# Changing an antibody against a Bacillaceae glutaredoxin

The target is a glutaredoxin family protein from Bacillaceae.

Target sequence: MSVVIYTRTGCKYCDYLKSFMSALDREYTEKNISDHYIYAEEFQAEKVHGVPLTIIDGKKYVGFSSEVKSLLKNLK

Starting antibody Fv, numbered sequentially along each chain: VH: QVQLKQSGPGLVQPSQSLSITCTVSGFSLTRYGVHWVRQSPGKGLEWLGLIWTDGDADYSPAFISRLSISEDNSKSQVFFKMNSLQADDTAIYFCARDPIRFTYGAMGYWGQGTSVTVSS VL: DIVMTQSQKFMSTTVGDRVSITCKASQNVDEFLAWYQQKPGQSPKLLIYSIDDRHTGVPDRFTGSGSGTDFTLTISNMQSEDLADYFCQQWGGSPPYTFGGGTKLEIK

A model of the two together, with the target as the first chain:
């Protein structure tokens, strides 16, 4: 399974998500939208309320939610 | 400096339509969303809708059948139109911008409000 | 719709006090919680979004805390200009993005 996250600079909950995944030894691709026009365009097209945005197997999870934390814990 | 300035009528007869124009300055509608909220003594603050940076709009389910939000980016204007007003639509109506780019739920900068009275 | 409850409609306080205003969501809203200040005849002003992020120009005596369903706005070293109505607001799910009923701070 692949994990992609959209983040912005200065986002505390993005930092919490990254710390959580690091504690789980989870690999992920980070797309920081503050510094990369292409990632900002991708993020705007998703029409979600903000970062962090986690994509796992094409499914979107907005925020540092209980749902996304549970999914990340249960990945192999 | 970020500003949102509102226009539109203050007194509306029952069953008529309400139109408010929110003219923005200090930012681009292609970078920030604009929300609409109203405030009344009986119902407090109510979120009505959001226009996204691509011009598409989301609406509160309670208003979706009679509310239209649109924009003209070249004029820096957002248009709010609500049909079939009744007495309980009497409220102060606000437009408001996102606090920072890419956060589309909170409202960081507010227009001055448009006081709307629906006469009985 | 997610119901936001501010159980205290009025709170009496004095300049220099520490005041805590609470807000409870009817279901989990994760970090998608904001606080607003409103004075008579004025538009609401955003104080804090995403639980604890202060909006531009908001003094650091305003702090937010909480998680999930239970949230607190704390004003340390209360000033006379902080006498106002305070509202919480969520955007944690599908619209509408609902507000609490408000808490009015009054001087004792």
């Amino acid at each position: 399974m692949s994990v992609v996250i959209y983040t912005r600079t200065g986002c505390k909950y993005c930092d919490y998500l990254k710390s959580f995944m690091s504690a789980l030894d989870r690999e992920y691709t980070e797309k920081n939208i503050s510094d990369h026009y292409i990632y900002a365009e991708e993020f705007q097209a998703e029409k979600v309320h903000g970062v962090p945005l986690t994509i796992i197997d094409g499914k979107k999870y907005v925020g540092f939610s209980s749902e996304v934390k549970s999914l990340l814990k249960n990945l192999k | 400096q970020v500003q949102l300035k509102q226009s539109g009528p203050g007194l509306v007869q029952p069953s008529q339509s309400l139109s408010i124009t929110c003219t923005v300055s200090g930012f681009s509608l292609t970078r920030y969303g604009v929300h609409w909220v109203r405030q009344s003594p009986g119902k407090g603050l109510e979120w009505l809708g959001l226009i996204w940076t691509d011009g598409d709009a989301d609406y509160s389910p309670a208003f979706i059948s009679r509310l239209s939000i649109s924009e003209d980016n070249s004029k820096s204007q957002v248009f709010f139109k609500m049909n079939s007003l009744q007495a309980d639509d009497t409220a102060i109506y606000f437009c408001a911008r996102d606090p920072i780019r890419f956060t589309y739920g909170a409202m960081g900068y507010w227009g001055q409000g448009t006081s709307v009275t629906v006469s009985s | 719709d997610i119901v936001m409850t501010q159980s205290q409609k009025f709170m009496s306080t004095t300049v220099g006090d520490r005041v805590s205003i609470t807000c409870k969501a009817s279901q989990n809203v994760d970090e998608f919680l904001a606080w607003y200040q409103q004075k008579p005849g004025q538009s609401p002003k955003l104080l804090i979004y995403s639980i604890d992020d202060r909006h531009t120009g908001v003094p650091d005596r305003f702090t937010g805390s909480g998680s999930g369903t239970d949230f607190t706005l704390t004003i340390s070293n209360m000033q006379s200009e902080d006498l106002a109505d305070y509202f919480c607001q969520q955007w944690g799910g599908s619209p509408p993005y609902t507000f609490g009923g408000g808490t009015k701070l009054e001087i004792k």

Every structure and binding effect here is computed rather than measured, so any could be mistaken.

## Step 1: light aspartate 30 to glutamate, aspartate 52 to tyrosine and tyrosine 97 to glutamine

Q: How does this trio compare with the parent, the best design so far?

A: Predicted affinity is far lower, so the starting design stays. In it, light Asp30 rests against target Ser65, light Asp52 forms a salt bridge with target Lys12, and light Tyr97 grazes target His49. Losing the charge pair may hurt, but the variant cannot be placed reliably on the target.

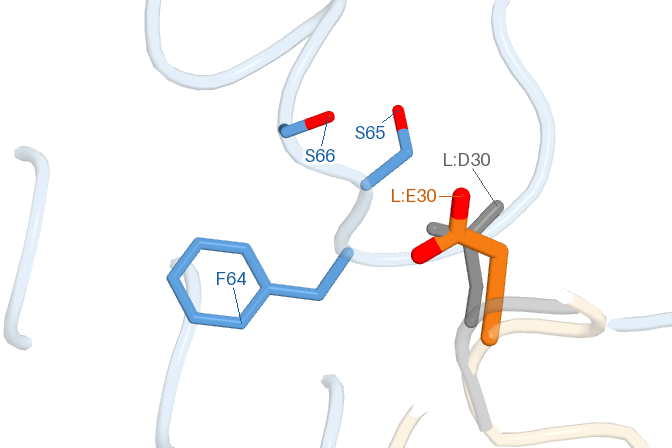
Light aspartate 30 to glutamate near target Phe64, Ser65 and Ser66, with the old side chain gray, the new orange and target residues blue. Each close-up shows one of several predicted models, with close polar atoms joined by dashes; the discussion ignores those that don't recur across predictions.

## Step 2: heavy threonine 53 to aspartate, phenylalanine 102 to leucine and tyrosine 104 to glycine

Q: What follows from an added charge and two lost rings?

A: Computed binding goes down, and the parent stays. Heavy Thr53 hydrogen-bonds to target Gln44, heavy Phe102 sits against target Ile33, Ala40, Phe43 and Gln44, and heavy Tyr104 lies on target His49, pairing backbones with it. The variant's pose is uncertain, so what survives is unknown.

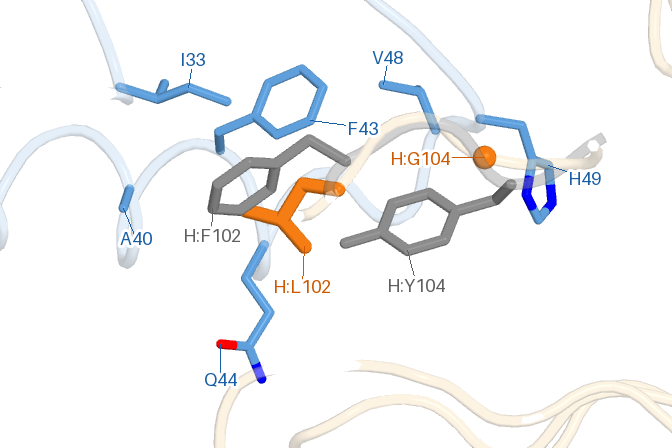
Heavy phenylalanine 102 to leucine and tyrosine 104 to glycine near target Ile33, Phe43, Gln44 and His49.

## Step 3: heavy arginine 31 to tyrosine and light phenylalanine 32 to tryptophan

Q: How do these two aromatics fare?

A: The pair is predicted to boost binding and becomes the parent. Light Phe32 touches target Val62 and Gly63; tryptophan also reaches Gly50 and His49, hydrogen-bonding to the latter. That may outweigh the salt bridge lost between light Asp53 and target Lys12. Heavy position 31 has no stable contact either way, though it could contribute.

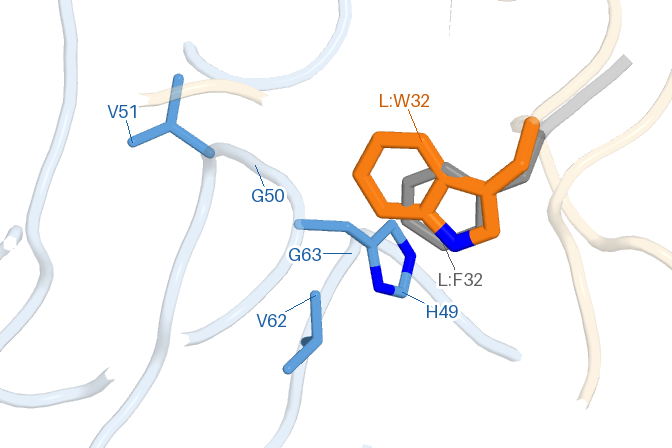
Light phenylalanine 32 to tryptophan beside target His49, Gly50, Val62 and Gly63.

## Step 4: heavy threonine 30 to histidine, light tryptophan 32 to tyrosine and light aspartate 53 to tyrosine

Q: What happens with a histidine and two tyrosines?

A: Computed binding goes down sharply, and all three are discarded. Heavy Thr30 only brushes target Gln44, but the light changes replace the tryptophan bonded to target His49 and an acid beside target Lys12. Without a trustworthy pose, no single cause stands out.

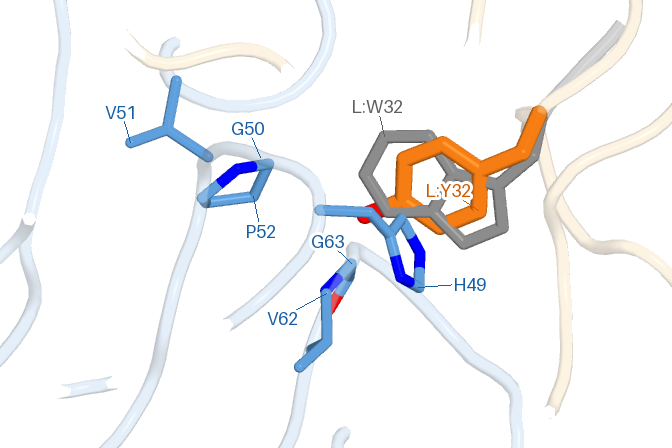
Light tryptophan 32 to tyrosine near target His49, Gly50, Val62 and Gly63.

## Step 5: heavy leucine 29 to histidine, heavy phenylalanine 102 to glycine and light glycine 92 to asparagine

Q: What does this mix of sizes do?

A: Predicted affinity is higher, and all three carry forward. Heavy position 102, in CDR-H3, trades its packing on target Ala40, Phe43 and Gln44 for a backbone hydrogen bond with target Val51. Heavy Tyr104 now meets target Phe43, and light Trp91 bonds to the target His49 backbone, although heavy Trp52 leaves target Val48.

Glycine may let the loop settle closer, but the credit is shared. Light Asn92 newly skims target His49, while heavy position 29 still lacks a lasting contact.

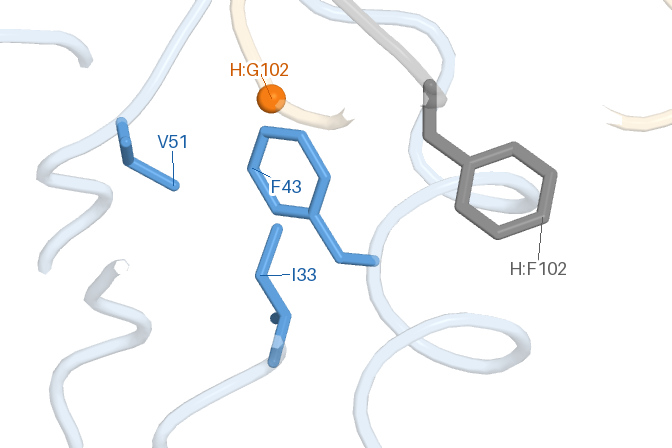
Heavy phenylalanine 102 to glycine near target Ile33, Phe43 and Val51, with the old binder overlaid on the new pose.

## Step 6: light tryptophan 32 to phenylalanine and aspartate 52 to leucine

Q: What comes of one reversal and one lost charge?

A: Computed binding goes up, giving a new parent. Light Phe32 gives up tryptophan's hydrogen bond but still covers target His49, Val62 and Gly63. Light Asp52 touches target Lys12 and hydrogen-bonds to it and Tyr16; leucine instead nestles against Lys12, Tyr13 and Tyr16. Two rings and lysine's hydrocarbon stem plausibly suit a nonpolar partner. Light Asp53 also regains its salt bridge with target Lys12.

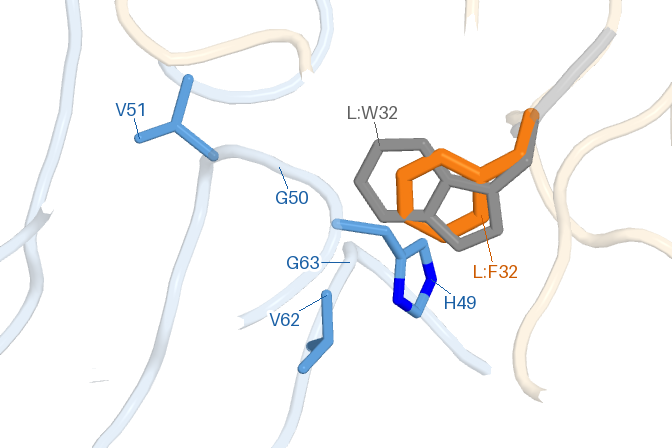
Light tryptophan 32 to phenylalanine beside target His49, Val62 and Gly63.

## Step 7: heavy arginine 101 to glutamine and light phenylalanine 32 to asparagine

Q: How do two amides compare?

A: They are predicted to diminish binding greatly and are dropped. Light Asn32 holds none of the ring's contacts. Heavy position 101 swaps its hydrogen bond to target Gln44 for contacts with target Arg8 and Ile33, and heavy Thr30 and Thr53 lose their Gln44 bonds too. New contacts elsewhere apparently cannot compensate.

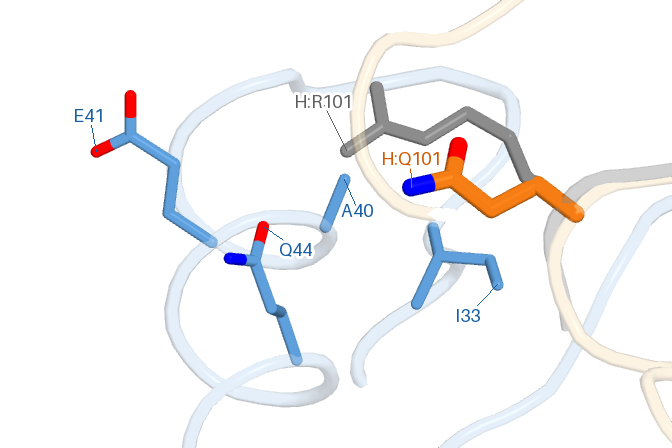
Heavy arginine 101 to glutamine near target Ile33, Ala40 and Gln44.

## Step 8: heavy tryptophan 52 to isoleucine and light phenylalanine 32 to arginine

Q: What if a branched chain and a charge replace these rings?

A: Predicted affinity is much lower, leaving the parent in place. Heavy Trp52 lies along target Lys47, and light Phe32 covers the patch around target Val62. Neither replacement offers a broad aromatic face, a possible cause, though the variant has no dependable pose.

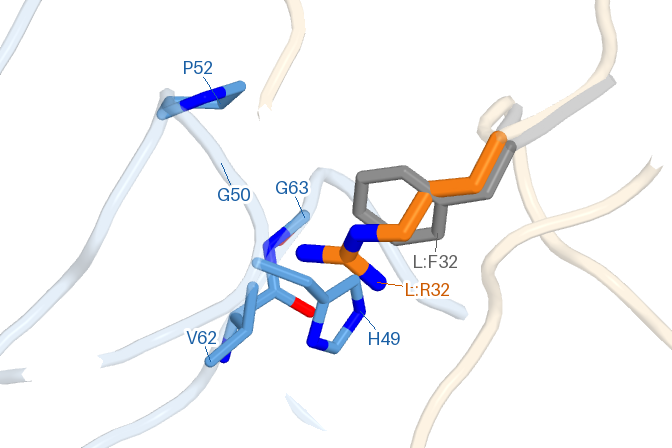
Light phenylalanine 32 to arginine near target His49, Val62 and Gly63, with the variant overlaid on the parent's pose.

## Step 9: light phenylalanine 32 to threonine and tryptophan 91 to serine

Q: What do small hydroxyl side chains do here?

A: Computed binding goes down steeply, so the parent stands. Both original rings press on target His49, with light Trp91 also bonding to its backbone. Light Thr32 makes no consistent contact and light Ser91 hardly reaches, suggesting they are too short. Heavy Gly102 also loses its bond to target Val51.

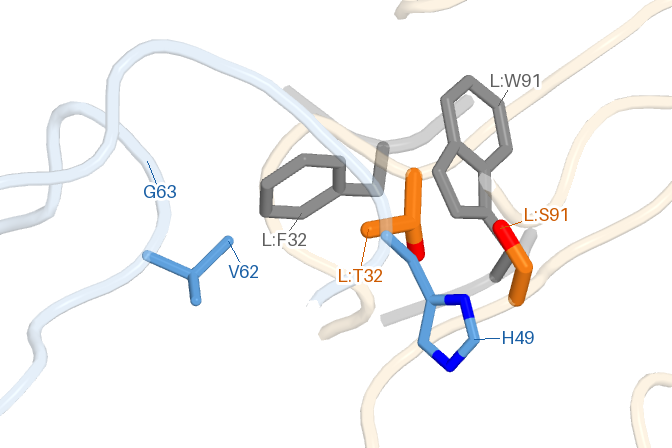
Light phenylalanine 32 to threonine and tryptophan 91 to serine near target His49, Val62 and Gly63.

## Step 10: heavy isoleucine 100 to alanine and light leucine 52 to aspartate

Q: What is the effect of a trim and a restored acid?

A: Predicted affinity is lower, and neither is kept. Heavy Ala100 still touches target Arg8, as isoleucine does. Light Asp52 hydrogen-bonds to target Tyr16 but lacks leucine's packing on both target tyrosines, while light Asp53 loses its salt bridge with target Lys12. The aspartate looks the likelier cause.

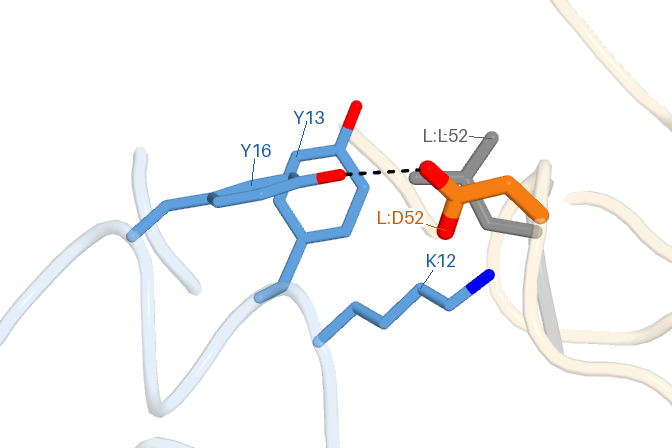
Light leucine 52 to aspartate beside target Lys12, Tyr13 and Tyr16.

## Step 11: heavy histidine 29 to leucine and light histidine 55 to tyrosine

Q: What happens when two histidines are replaced?

A: The pair is predicted to diminish binding substantially and is rejected. Neither position holds a contact before or after, and light Tyr49 even gains one with target Arg8. The contacts do not explain this result.

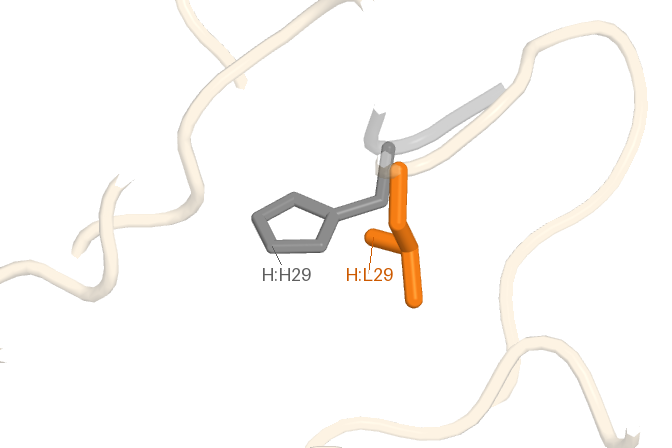
Heavy histidine 29 to leucine, with no target residue close enough to draw.

## Step 12: heavy arginine 101 to phenylalanine and light leucine 52 to aspartate

Q: How does that acid fare alongside a new ring?

A: Computed binding goes down markedly, and the parent remains. Heavy Phe101 leans on target Ile33 and Ala40 and makes a backbone bond to Arg8, but loses arginine's bond to Gln44. Light Asp52 keeps only a backbone bond to target Lys12, abandoning the tyrosines. Either loss could matter.

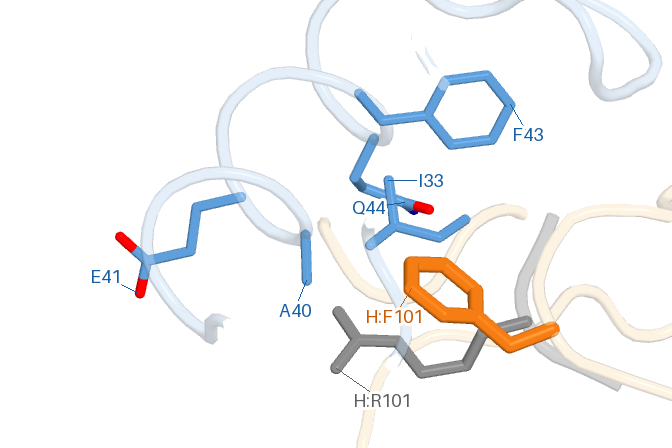
Heavy arginine 101 to phenylalanine near target Ile33, Ala40 and Gln44.

## Step 13: heavy serine 28 to threonine and isoleucine 100 to alanine

Q: What does the step 10 alanine do with a different partner?

A: Predicted affinity is higher, and both join the parent. Heavy position 28 has no stable contact either way, and heavy position 100 now only grazes target Arg8. However, heavy Tyr31 settles onto target Ala40, Glu41 and Gln44, while heavy Thr30 and Arg101 lose their Gln44 bonds. The gain may come from this rearrangement, and it further implicates the aspartate in step 10.

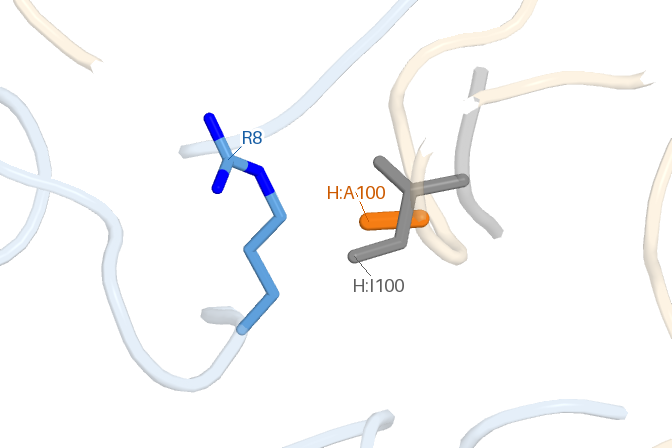
Heavy isoleucine 100 to alanine beside target Arg8.

## Step 14: light aspartate 53 to tryptophan and glycine 93 to glutamine

Q: What do two larger side chains bring?

A: Predicted affinity is far lower, so both are set aside. Light Asp53 now forms a salt bridge with target Arg8 and bonds to the target Lys12 backbone, while light Gly93 makes a backbone bond to target His49. Lost charge or crowding could be responsible, but the variant's pose is too uncertain to tell.

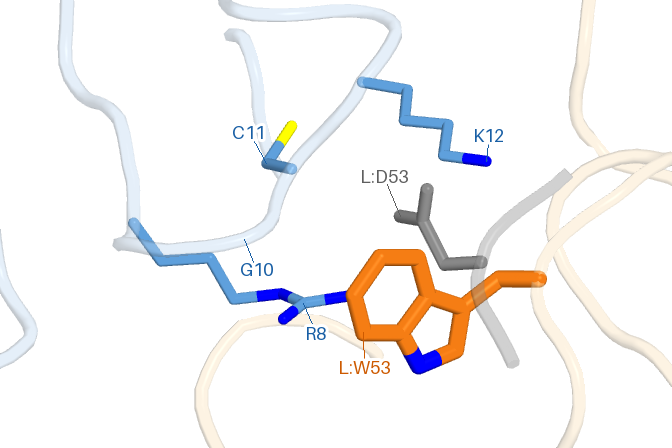
Light aspartate 53 to tryptophan near target Arg8, Cys11 and Lys12.

## Step 15: heavy arginine 101 to threonine and light tyrosine 49 to glutamine

Q: How do these smaller polar residues perform?

A: Computed binding goes down, and the parent is retained. Heavy Arg101 now bonds to the backbone of target Ile33 and Ser34 and lies against Ile33 and Ala40; threonine keeps only the Ile33 packing. Light Gln49, in the framework, trades tyrosine's packing on target Arg8 for a hydrogen bond. Arginine's lost reach may be the larger cost.

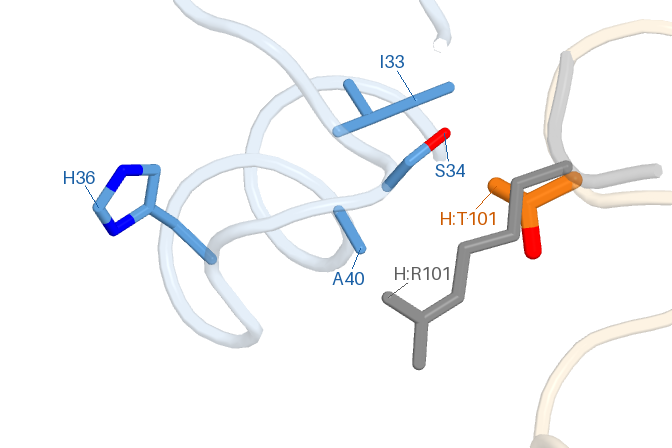
Heavy arginine 101 to threonine near target Ile33, Ser34 and Ala40.

## The resulting design

The step 13 design is best overall, with a confidently modelled interface and far higher predicted affinity than the start. It carries heavy Thr28, His29, Tyr31, Ala100 and Gly102, plus light Leu52 and Asn92.

Final sequence: VH: QVQLKQSGPGLVQPSQSLSITCTVSGFTHTYYGVHWVRQSPGKGLEWLGLIWTDGDADYSPAFISRLSISEDNSKSQVFFKMNSLQADDTAIYFCARDPARGTYGAMGYWGQGTSVTVSS VL: DIVMTQSQKFMSTTVGDRVSITCKASQNVDEFLAWYQQKPGQSPKLLIYSILDRHTGVPDRFTGSGSGTDFTLTISNMQSEDLADYFCQQWNGSPPYTFGGGTKLEIK

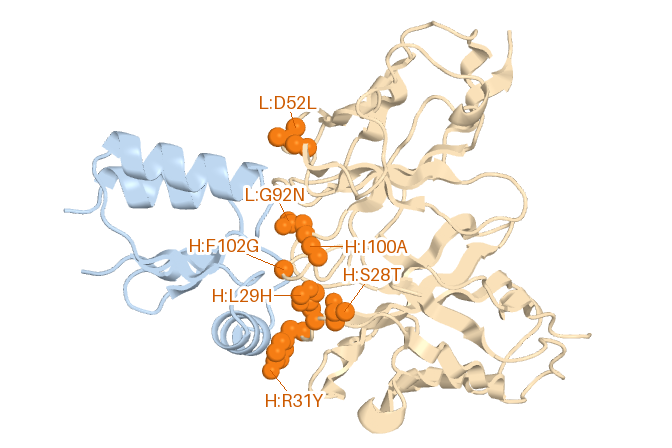
The final complex, with the target pale blue, the binder pale orange and side chains differing from the start as orange spheres.

## What this target wants

The predictions favor aromatics around target His49: light Phe32 or Trp32, light Trp91 and heavy Tyr104. They favor nonpolar light Leu52 against target Tyr13 and Tyr16, with acidic light Asp53 near target Arg8 and Lys12. Light Glu31 bonds to the target Phe64 backbone.

On the heavy chain, the favored design sets Tyr31 and Thr53 against target Gln44, and Trp52, Asp54 and Asp56 around target Lys47. Its CDR-H3 combines small Ala100 and Gly102 with the long, hydrogen-bonding Arg101.

The predictions argue against nonaromatic residues at light 32, restoring aspartate at light 52, rings at light 53 and replacing heavy Arg101. Every step combines changes, so these preferences remain inferences.